The starting design was a 121-residue nanobody against the UPF0102 protein EDC37_107119 from Pectinatus. It sat with CDR1, CDR2 and part of its framework against a target helix, while CDR3 ran along the loop and strand that follow that helix.

Target sequence: MKKRNIGRLGENIAADYLRDCGYQILAMNYTAKCGEIDIIAKHEDLIVFVEVKTRKNSLYGTAAQAVDYRKQKKIIRTAYLYITLQQYDVSYRFDVIEIYYNFFGQYKLNHIEGAFEV

Starting nanobody: QVQLQESGGGLVQPGGSLRLSCAASGFFTDNSLLSWVRQAPGEGREWVSTIIVLFDSTYYADSVEGRFTIARDNVKNTLYLLMDSLKSDDTAVYYCARRITIGGRVSPAYWGQGTQVTVSS

Predicted structure:
Amino acid sequence: MKKRNIGRLGENIAADYLRDCGYQILAMNYTAKCGEIDIIAKHEDLIVFVEVKTRKNSLYGTAAQAVDYRKQKKIIRTAYLYITLQQYDVSYRFDVIEIYYNFFGQYKLNHIEGAFEV
Amino acid sequence: QVQLQESGGGLVQPGGSLRLSCAASGFFTDNSLLSWVRQAPGEGREWVSTIIVLFDSTYYADSVEGRFTIARDNVKNTLYLLMDSLKSDDTAVYYCARRITIGGRVSPAYWGQGTQVTVSS
């Protein structure tokens, strides 16, 4: 499986997981001039901006890698611009979902709520 | 609550320029999202431009990029929209809006009353 296809598969897995947890997917691969966000989802009144990280052949349960500072700033800017375009009150959170593939294409998922803050 | 008052609208010919002002009753704090939004008759509100104060960064709708400039004056607590190369499609009531970010929330937009811009030959 090509690396790009694994990343897209991971995003689809994350979206399905979020739907199963009661989230509504608002956007996939949201792109603006200032950056992009892998998934924008809603749970009740909370808008969640999700970064999806795919790890191949890594052991499940290793400590989550922090999103680096430059990536965090791009995500925050993009999220604020997205919010500016909405007409309603917004509570928001930045999450990370990690997808760990094993050699056989099976996966485990780690959902890190509030992975970083402004 | 910070009060917002727009001014500077008027009638202008195509190709003309205007400067809109939005005077605030208090400081534009670092956690402010400052925007211009417009509404043409019979249409919904259309986003025009935003400053994200925390990052000192500006953003524009595709329809106005290269023609409009958003700016602020922290001494006067005023937000500006400098409009050049105006077209008939720019005719609308222009509103300034402020939202603030606090503890994982973005507030509702607080709006000014609007100022009319009319572009006609």

All structures and changes in binding described here came from computation, and none was measured. Numbering is sequential along each chain, without an antibody scheme.

On the helix, binder Leu33, Ile52 and Thr101 gathered around target Tyr80, and binder Phe55 lay across target Lys73, Ile76 and Arg77. Binder Trp47, Thr50 and Tyr59 together covered target Cys34, Leu81, Thr84 and Leu85, while binder Glu65 formed a salt bridge with target Lys33. In CDR3, Arg99 hydrogen-bonded to the target backbone at the helix end, and binder Gly104 and Val106 made backbone pairings with target Tyr92 and Val90.

The first variant combined L33F in CDR1 with V106I in CDR3 and was predicted to impair binding. Binder Phe33 lay against target Tyr80, as leucine had. Ile106 kept the backbone bond to target Val90 and the contact with target Ile83, but packed against Val90 in place of target Tyr92. Nearby, binder Thr101 moved from target Tyr80 to Tyr92, and binder Ile52 left target Arg77. The added bulk may have disturbed the packing, though neither mutation could be blamed alone. Both were dropped.

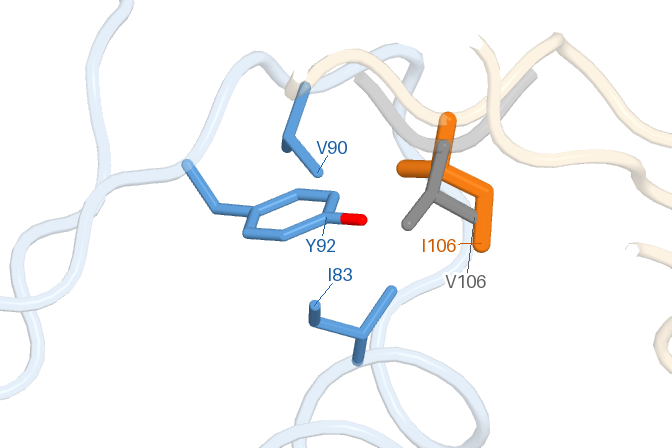
V106I is shown beside target Ile83, Val90 and Tyr92, with the old side chain gray, the new one orange and target residues blue. Throughout, dashed lines are the polar contacts of just the one model drawn; a bond that most other predictions lack is treated as absent in the text.

Pairing T50W in CDR2 with R99V in CDR3 had a strongly negative predicted effect, and no reliable bound arrangement emerged. In the parent sequence, Thr50 had rested on target Thr84, and Arg99 had bonded to the backbone of target Ile83, Gln86 and Tyr88. Tryptophan needs far more room than threonine, and a valine side chain cannot donate hydrogen bonds, so either mutation could have been responsible.

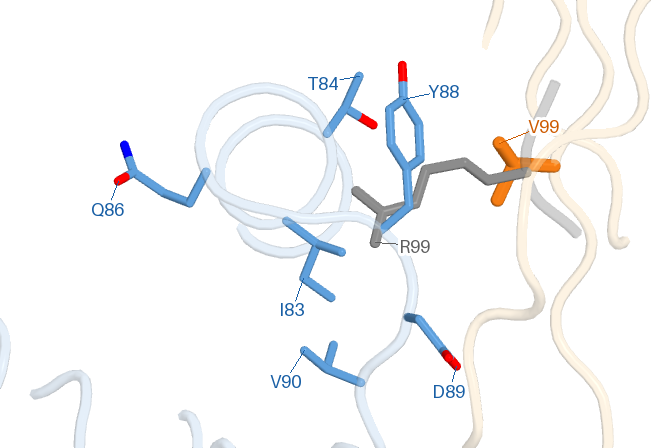
R99V is shown with target Ile83, Thr84, Gln86 and Tyr88.

T101F, in CDR3, left predicted binding about the same. Phenylalanine contacted target Tyr80 just as threonine had, and binder Val106 picked up a contact with target Val90. Placing a second aromatic ring beside the tyrosine apparently brought no net benefit, so threonine stayed.

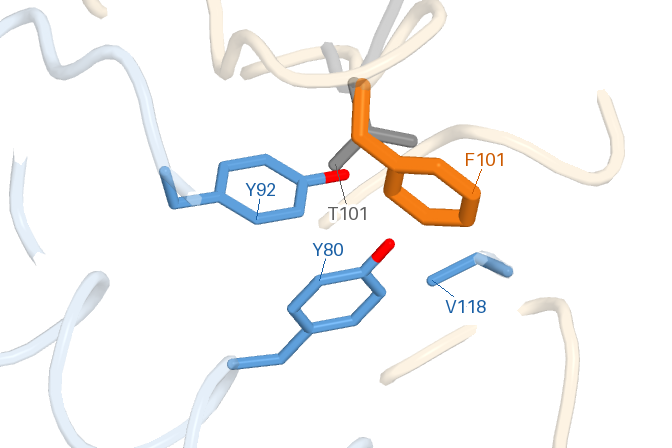
T101F appears near target Tyr80, Tyr92 and Val118.

The variant carrying L33F and the CDR2 mutation I52Y was a poorer predicted binder. Both new rings touched target Tyr80, but position 52 lost target Arg77, and binder Phe55 came away from target Lys73, Ile76 and Arg77. Gains elsewhere, including a hydrogen bond from binder Tyr59 to the backbone of target Arg77, did not compensate. The larger rings may have crowded the site and displaced the tip of CDR2.

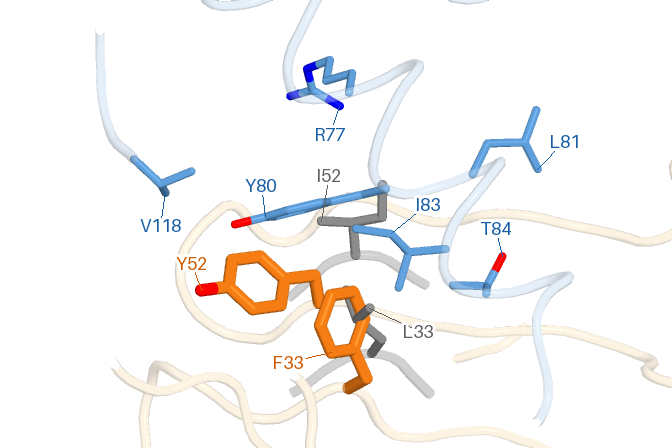
I52Y and L33F are drawn with target Arg77, Tyr80, Ile83 and Thr84.

T50Q on its own was predicted to impair binding severely. The nanobody could no longer be placed with confidence, so there were no new contacts to read. Threonine had fitted against target Thr84, and a longer polar side chain probably lacked room or hydrogen-bond partners there. The starting design remained the parent sequence.

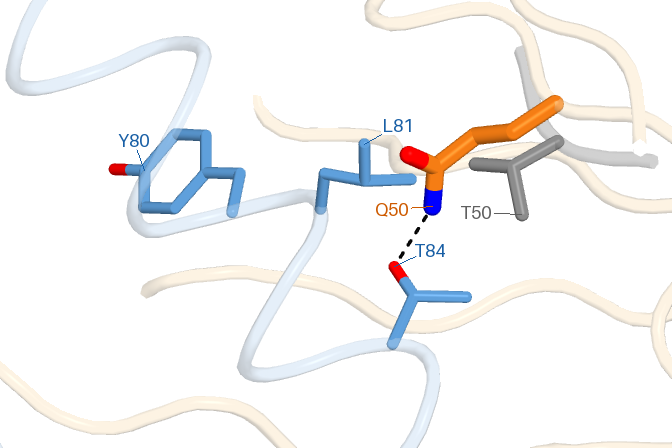
T50Q is shown against target Tyr80, Leu81 and Thr84.

V106R was predicted to improve binding and became part of the parent sequence. Valine had packed against target Ile83 and Tyr92, whereas arginine lay against target Asp89, formed a salt bridge with it and made a hydrogen bond from its backbone to target Ser91. The backbone pairing with target Val90 passed from binder position 106 to Ser107, while binder Arg105 and Pro108 gave up their packing on target Ser91 and Asp89. CDR3 thus seemed to have slipped along the strand, and the gain may have reflected both charge pairing and the new register.

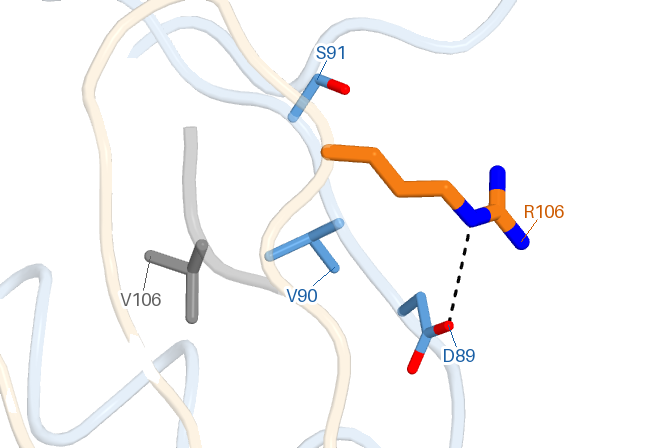
V106R is shown with target Asp89, Val90 and Ser91, with the old binder laid onto the new pose.

With T101W, the predicted effect was strongly negative, and the complex had no dependable model. In the updated parent sequence, Thr101 had hydrogen-bonded to target Tyr80 and packed against both it and target Tyr92. Phenylalanine had been tolerated before CDR3 shifted, but the larger indole probably exceeded the available space.

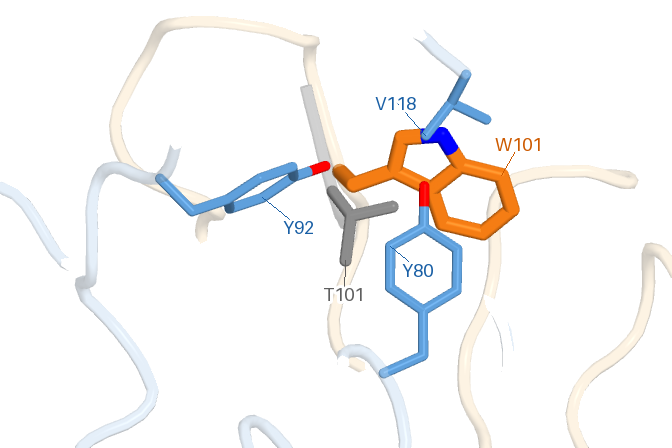
T101W appears with target Tyr80, Tyr92 and Val118.

G103R, also in CDR3, gave a poorer predicted binder. The glycine backbone had hydrogen-bonded to target Tyr92, whereas arginine reached target Glu117 and formed a salt bridge. Glycine can adopt backbone angles that other residues find costly, so the new charge pair may not have repaid the lost bond and flexibility.

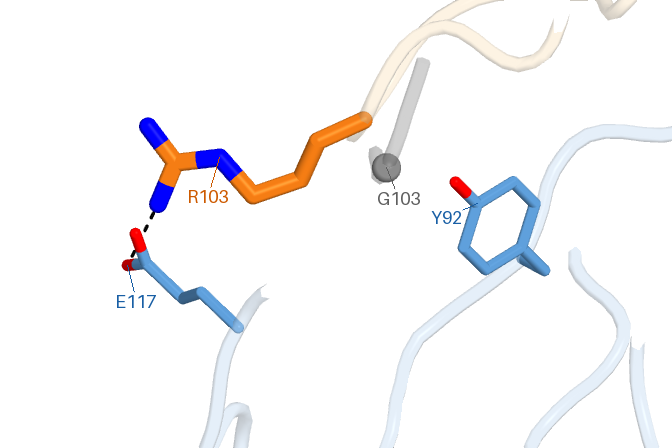
G103R is drawn with target Tyr92 and Glu117.

R106G was predicted to impair binding. Without the arginine side chain, the salt bridge to target Asp89 disappeared, and glycine only grazed the target strand. Binder Pro108 returned to target Asp89, while binder Ser107 lost its backbone pairing with target Val90. This supported the idea that arginine had helped set the register of CDR3, and it was retained.

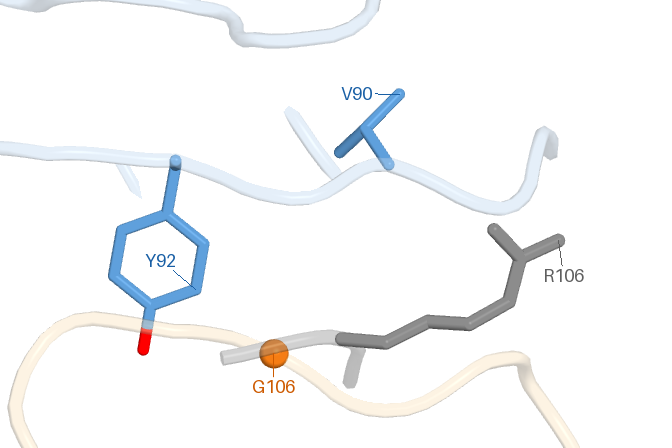
R106G is shown near target Val90 and Tyr92, with the old binder superimposed on the new pose.

For S57Y in CDR2, the predicted effect was negative. Serine had hardly reached target Arg77. Tyrosine packed against it, but binder Tyr59 lost its own contact with that arginine, so the new ring seemed merely to compete with a neighbour for the same surface.

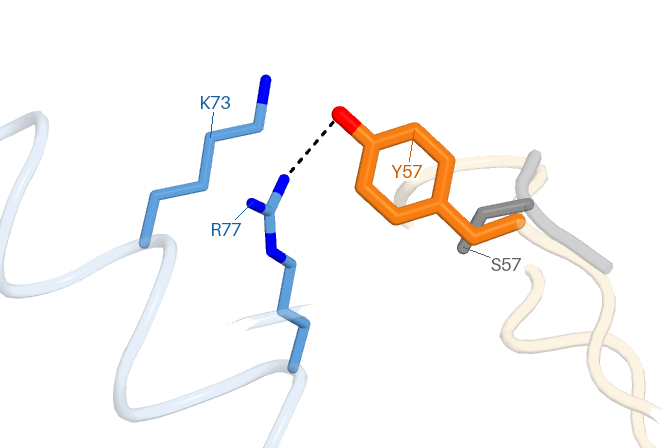
S57Y appears beside target Lys73 and Arg77.

I52F produced a much poorer predicted binder, with no trustworthy placement on the target. Isoleucine had packed against target Tyr80. Together with the earlier variant containing I52Y, this suggested that a broad, rigid ring fitted poorly into this part of the helix face.

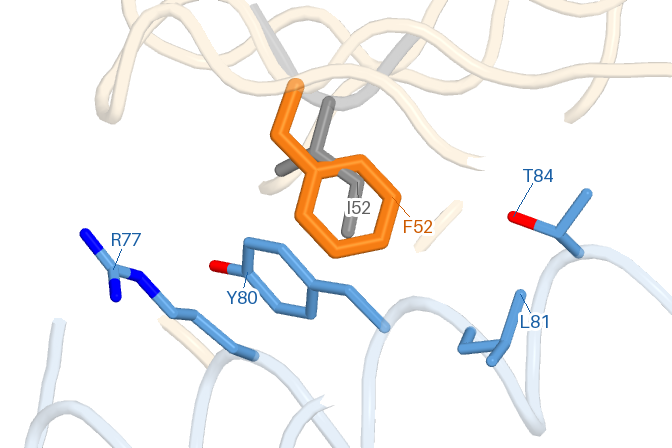
I52F is shown with target Arg77, Tyr80, Leu81 and Thr84.

L33I was predicted to impair binding. In the parent sequence, Leu33 had touched target Tyr80 and Ile83, whereas isoleucine reached only Tyr80, although binder Ser107 gained a contact with target Tyr92. The two side chains are the same size, so branching closer to the backbone probably spoiled the fit.

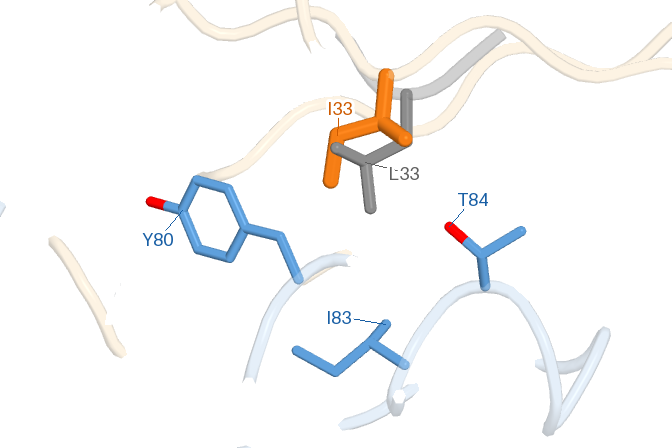
L33I is drawn against target Tyr80, Ile83 and Thr84.

At the same position, L33W had a large negative predicted effect. No bound structure could be assigned reliably, but tryptophan was plausibly too big for the space beside target Tyr80 and Ile83. Leucine stayed.

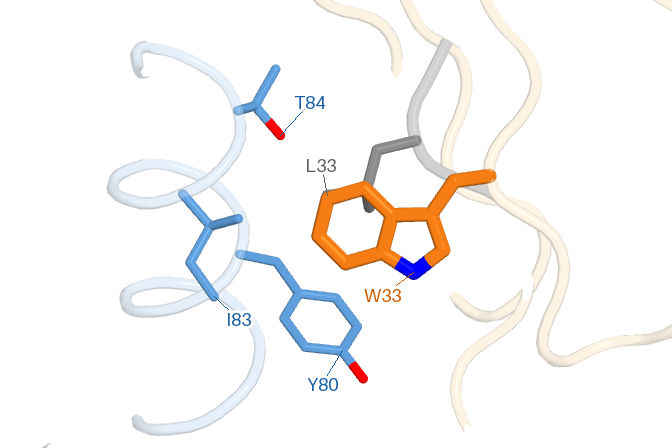
L33W is shown beside target Tyr80, Ile83 and Thr84.

G104R made no appreciable difference to predicted binding. This CDR3 position kept its backbone pairing with target Tyr92, added a backbone hydrogen bond to target Ser91 and packed against target Arg93. Binder Gly103 also paired with the backbone of target Tyr92. The extra contacts did not explain the neutral result, though bringing two positive side chains together may have offset them. The mutation was not kept.

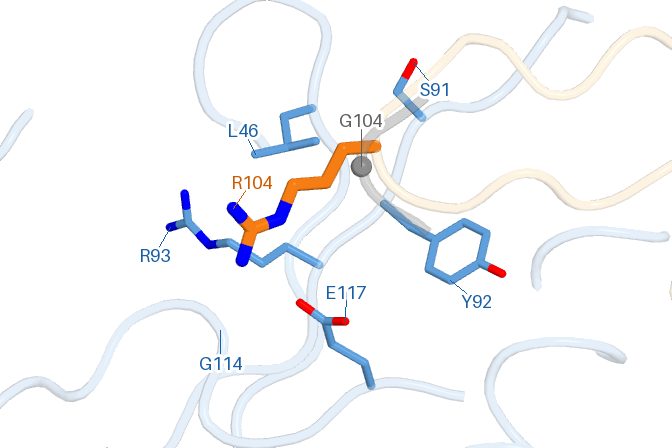
G104R appears with target Ser91, Tyr92, Arg93 and Glu117.

Y59F, in CDR2, gave a better predicted binder and was carried forward alongside V106R. Both rings packed against target Cys34, Arg77 and Leu81, so the contacts alone did not account for the gain. One possibility was that the tyrosine hydroxyl had been partly buried without a good partner, a cost that phenylalanine would avoid.

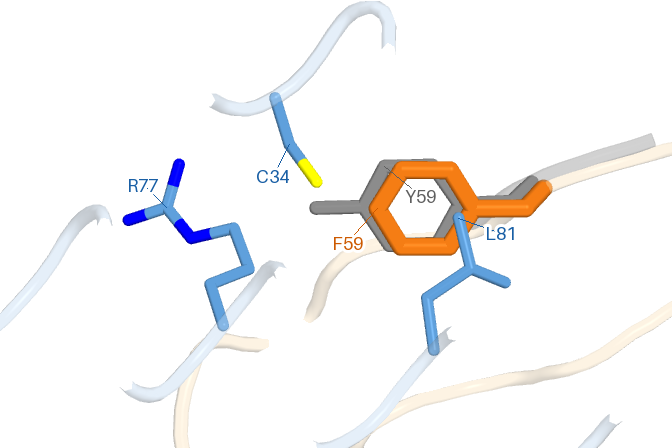
Y59F is drawn with target Cys34, Arg77 and Leu81.

The CDR3 mutations T101L and P108K together had a positive predicted effect, and both entered the parent sequence. Leu101 gave up threonine's hydrogen bond to target Tyr80 but still packed against that ring and target Tyr92. Lys108 formed a salt bridge with target Asp89, which proline had only brushed. Binder Arg106 and Ser107 gained contacts with target Ser91 and Val90, while binder Arg99 lost its packing on target Ile83 and its bond to target Tyr88. Leucine suits aromatic neighbours and lysine suits an acidic one, but their contributions could not be separated.

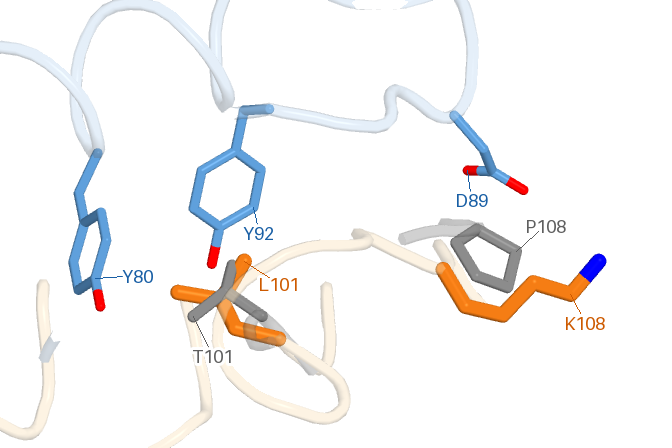
T101L and P108K are shown with target Tyr80, Asp89 and Tyr92.

F55E, in CDR2, was predicted to impair binding. Phenylalanine had spread across target Lys73, Ile76, Arg77 and Tyr80, whereas glutamate made only a salt bridge with Arg77. Binder Asp62 gained a salt bridge to target Lys33, but binder Lys108 lost its own to target Asp89, and binder Leu101 left target Tyr92. Lysine and arginine have long hydrocarbon stems, and covering them here seemed more valuable than matching their charge.

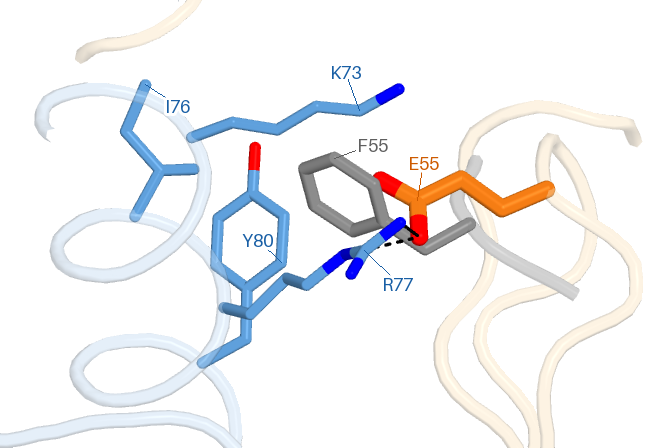
F55E appears against target Lys73, Ile76, Arg77 and Tyr80.

Combining L54D in CDR2 with L101I yielded a poorer predicted binder. Leu54 had lightly touched target Tyr80 and Val118, and aspartate found no stable partner. Ile101 contacted target Tyr80 and Tyr92, as leucine had, and binder Leu33 and Thr50 gained contacts with target Thr84. The contacts offered no clear cause, although an unpaired charge or the altered branching could have contributed. Neither mutation was kept.

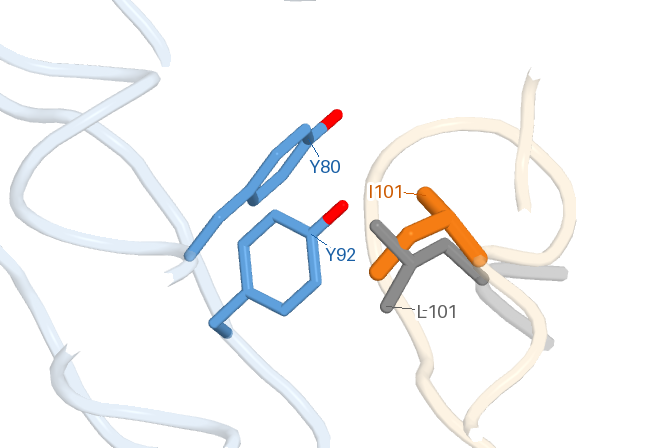
L101I is drawn with target Tyr80 and Tyr92.

The predicted effect of I52L was about neutral. Leucine packed against target Arg77 and Tyr80, as isoleucine had, while binder Leu33 and Thr50 gained contacts with target Thr84 and binder Arg99 with target Ile83. The site appeared to accept either aliphatic shape, and isoleucine stayed.

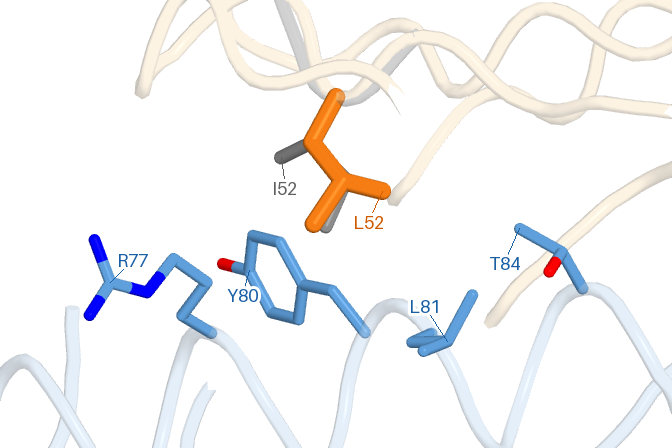
I52L is shown near target Arg77, Tyr80, Leu81 and Thr84.

The best design overall carried Y59F, T101L, V106R and P108K. It was a far better predicted binder than the starting nanobody, and its interface was modelled with confidence.

Final sequence: QVQLQESGGGLVQPGGSLRLSCAASGFFTDNSLLSWVRQAPGEGREWVSTIIVLFDSTFYADSVEGRFTIARDNVKNTLYLLMDSLKSDDTAVYYCARRILIGGRRSKAYWGQGTQVTVSS

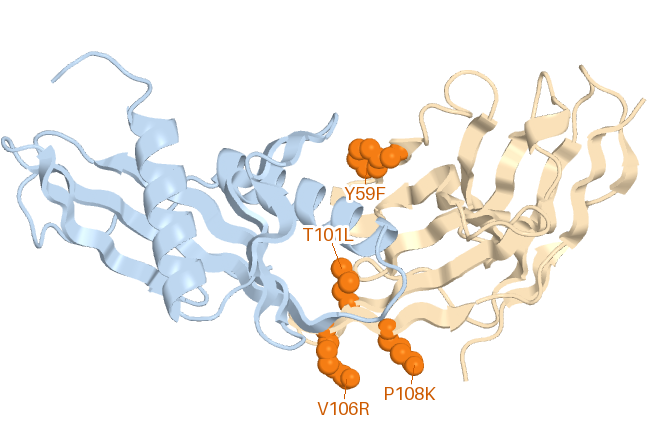
The whole final complex is shown with the target pale blue, the binder pale orange and the side chains that differ from the start as orange spheres.

Against the target helix, the predictions favored closely fitted, mostly nonpolar binder side chains: leucine at 33 and isoleucine or leucine at 52 beside target Tyr80, a compact threonine at 50 against target Thr84, and phenylalanines at 55 and 59 covering the stretch from target Lys73 to Leu81. Binder Trp47, Glu65 and Arg99 supplied packing, a salt bridge and hydrogen bonds to the target backbone, respectively, though none was tested alone.

Along the target loop and strand, they favored a CDR3 whose backbone paired with target Val90 and Tyr92, with glycine at 103, arginine at 106 and the combination of Leu101 and Lys108. Positive charge near target Asp89 recurred, first from binder Arg106 and in the final model from Lys108, with Arg106 resting on target Ser91. The predictions argued against aromatic rings at binder positions 33 and 52, isoleucine at 33, longer side chains at 50, tyrosine at 57, tryptophan at 101, and giving up Phe55 or Gly103 for a salt bridge.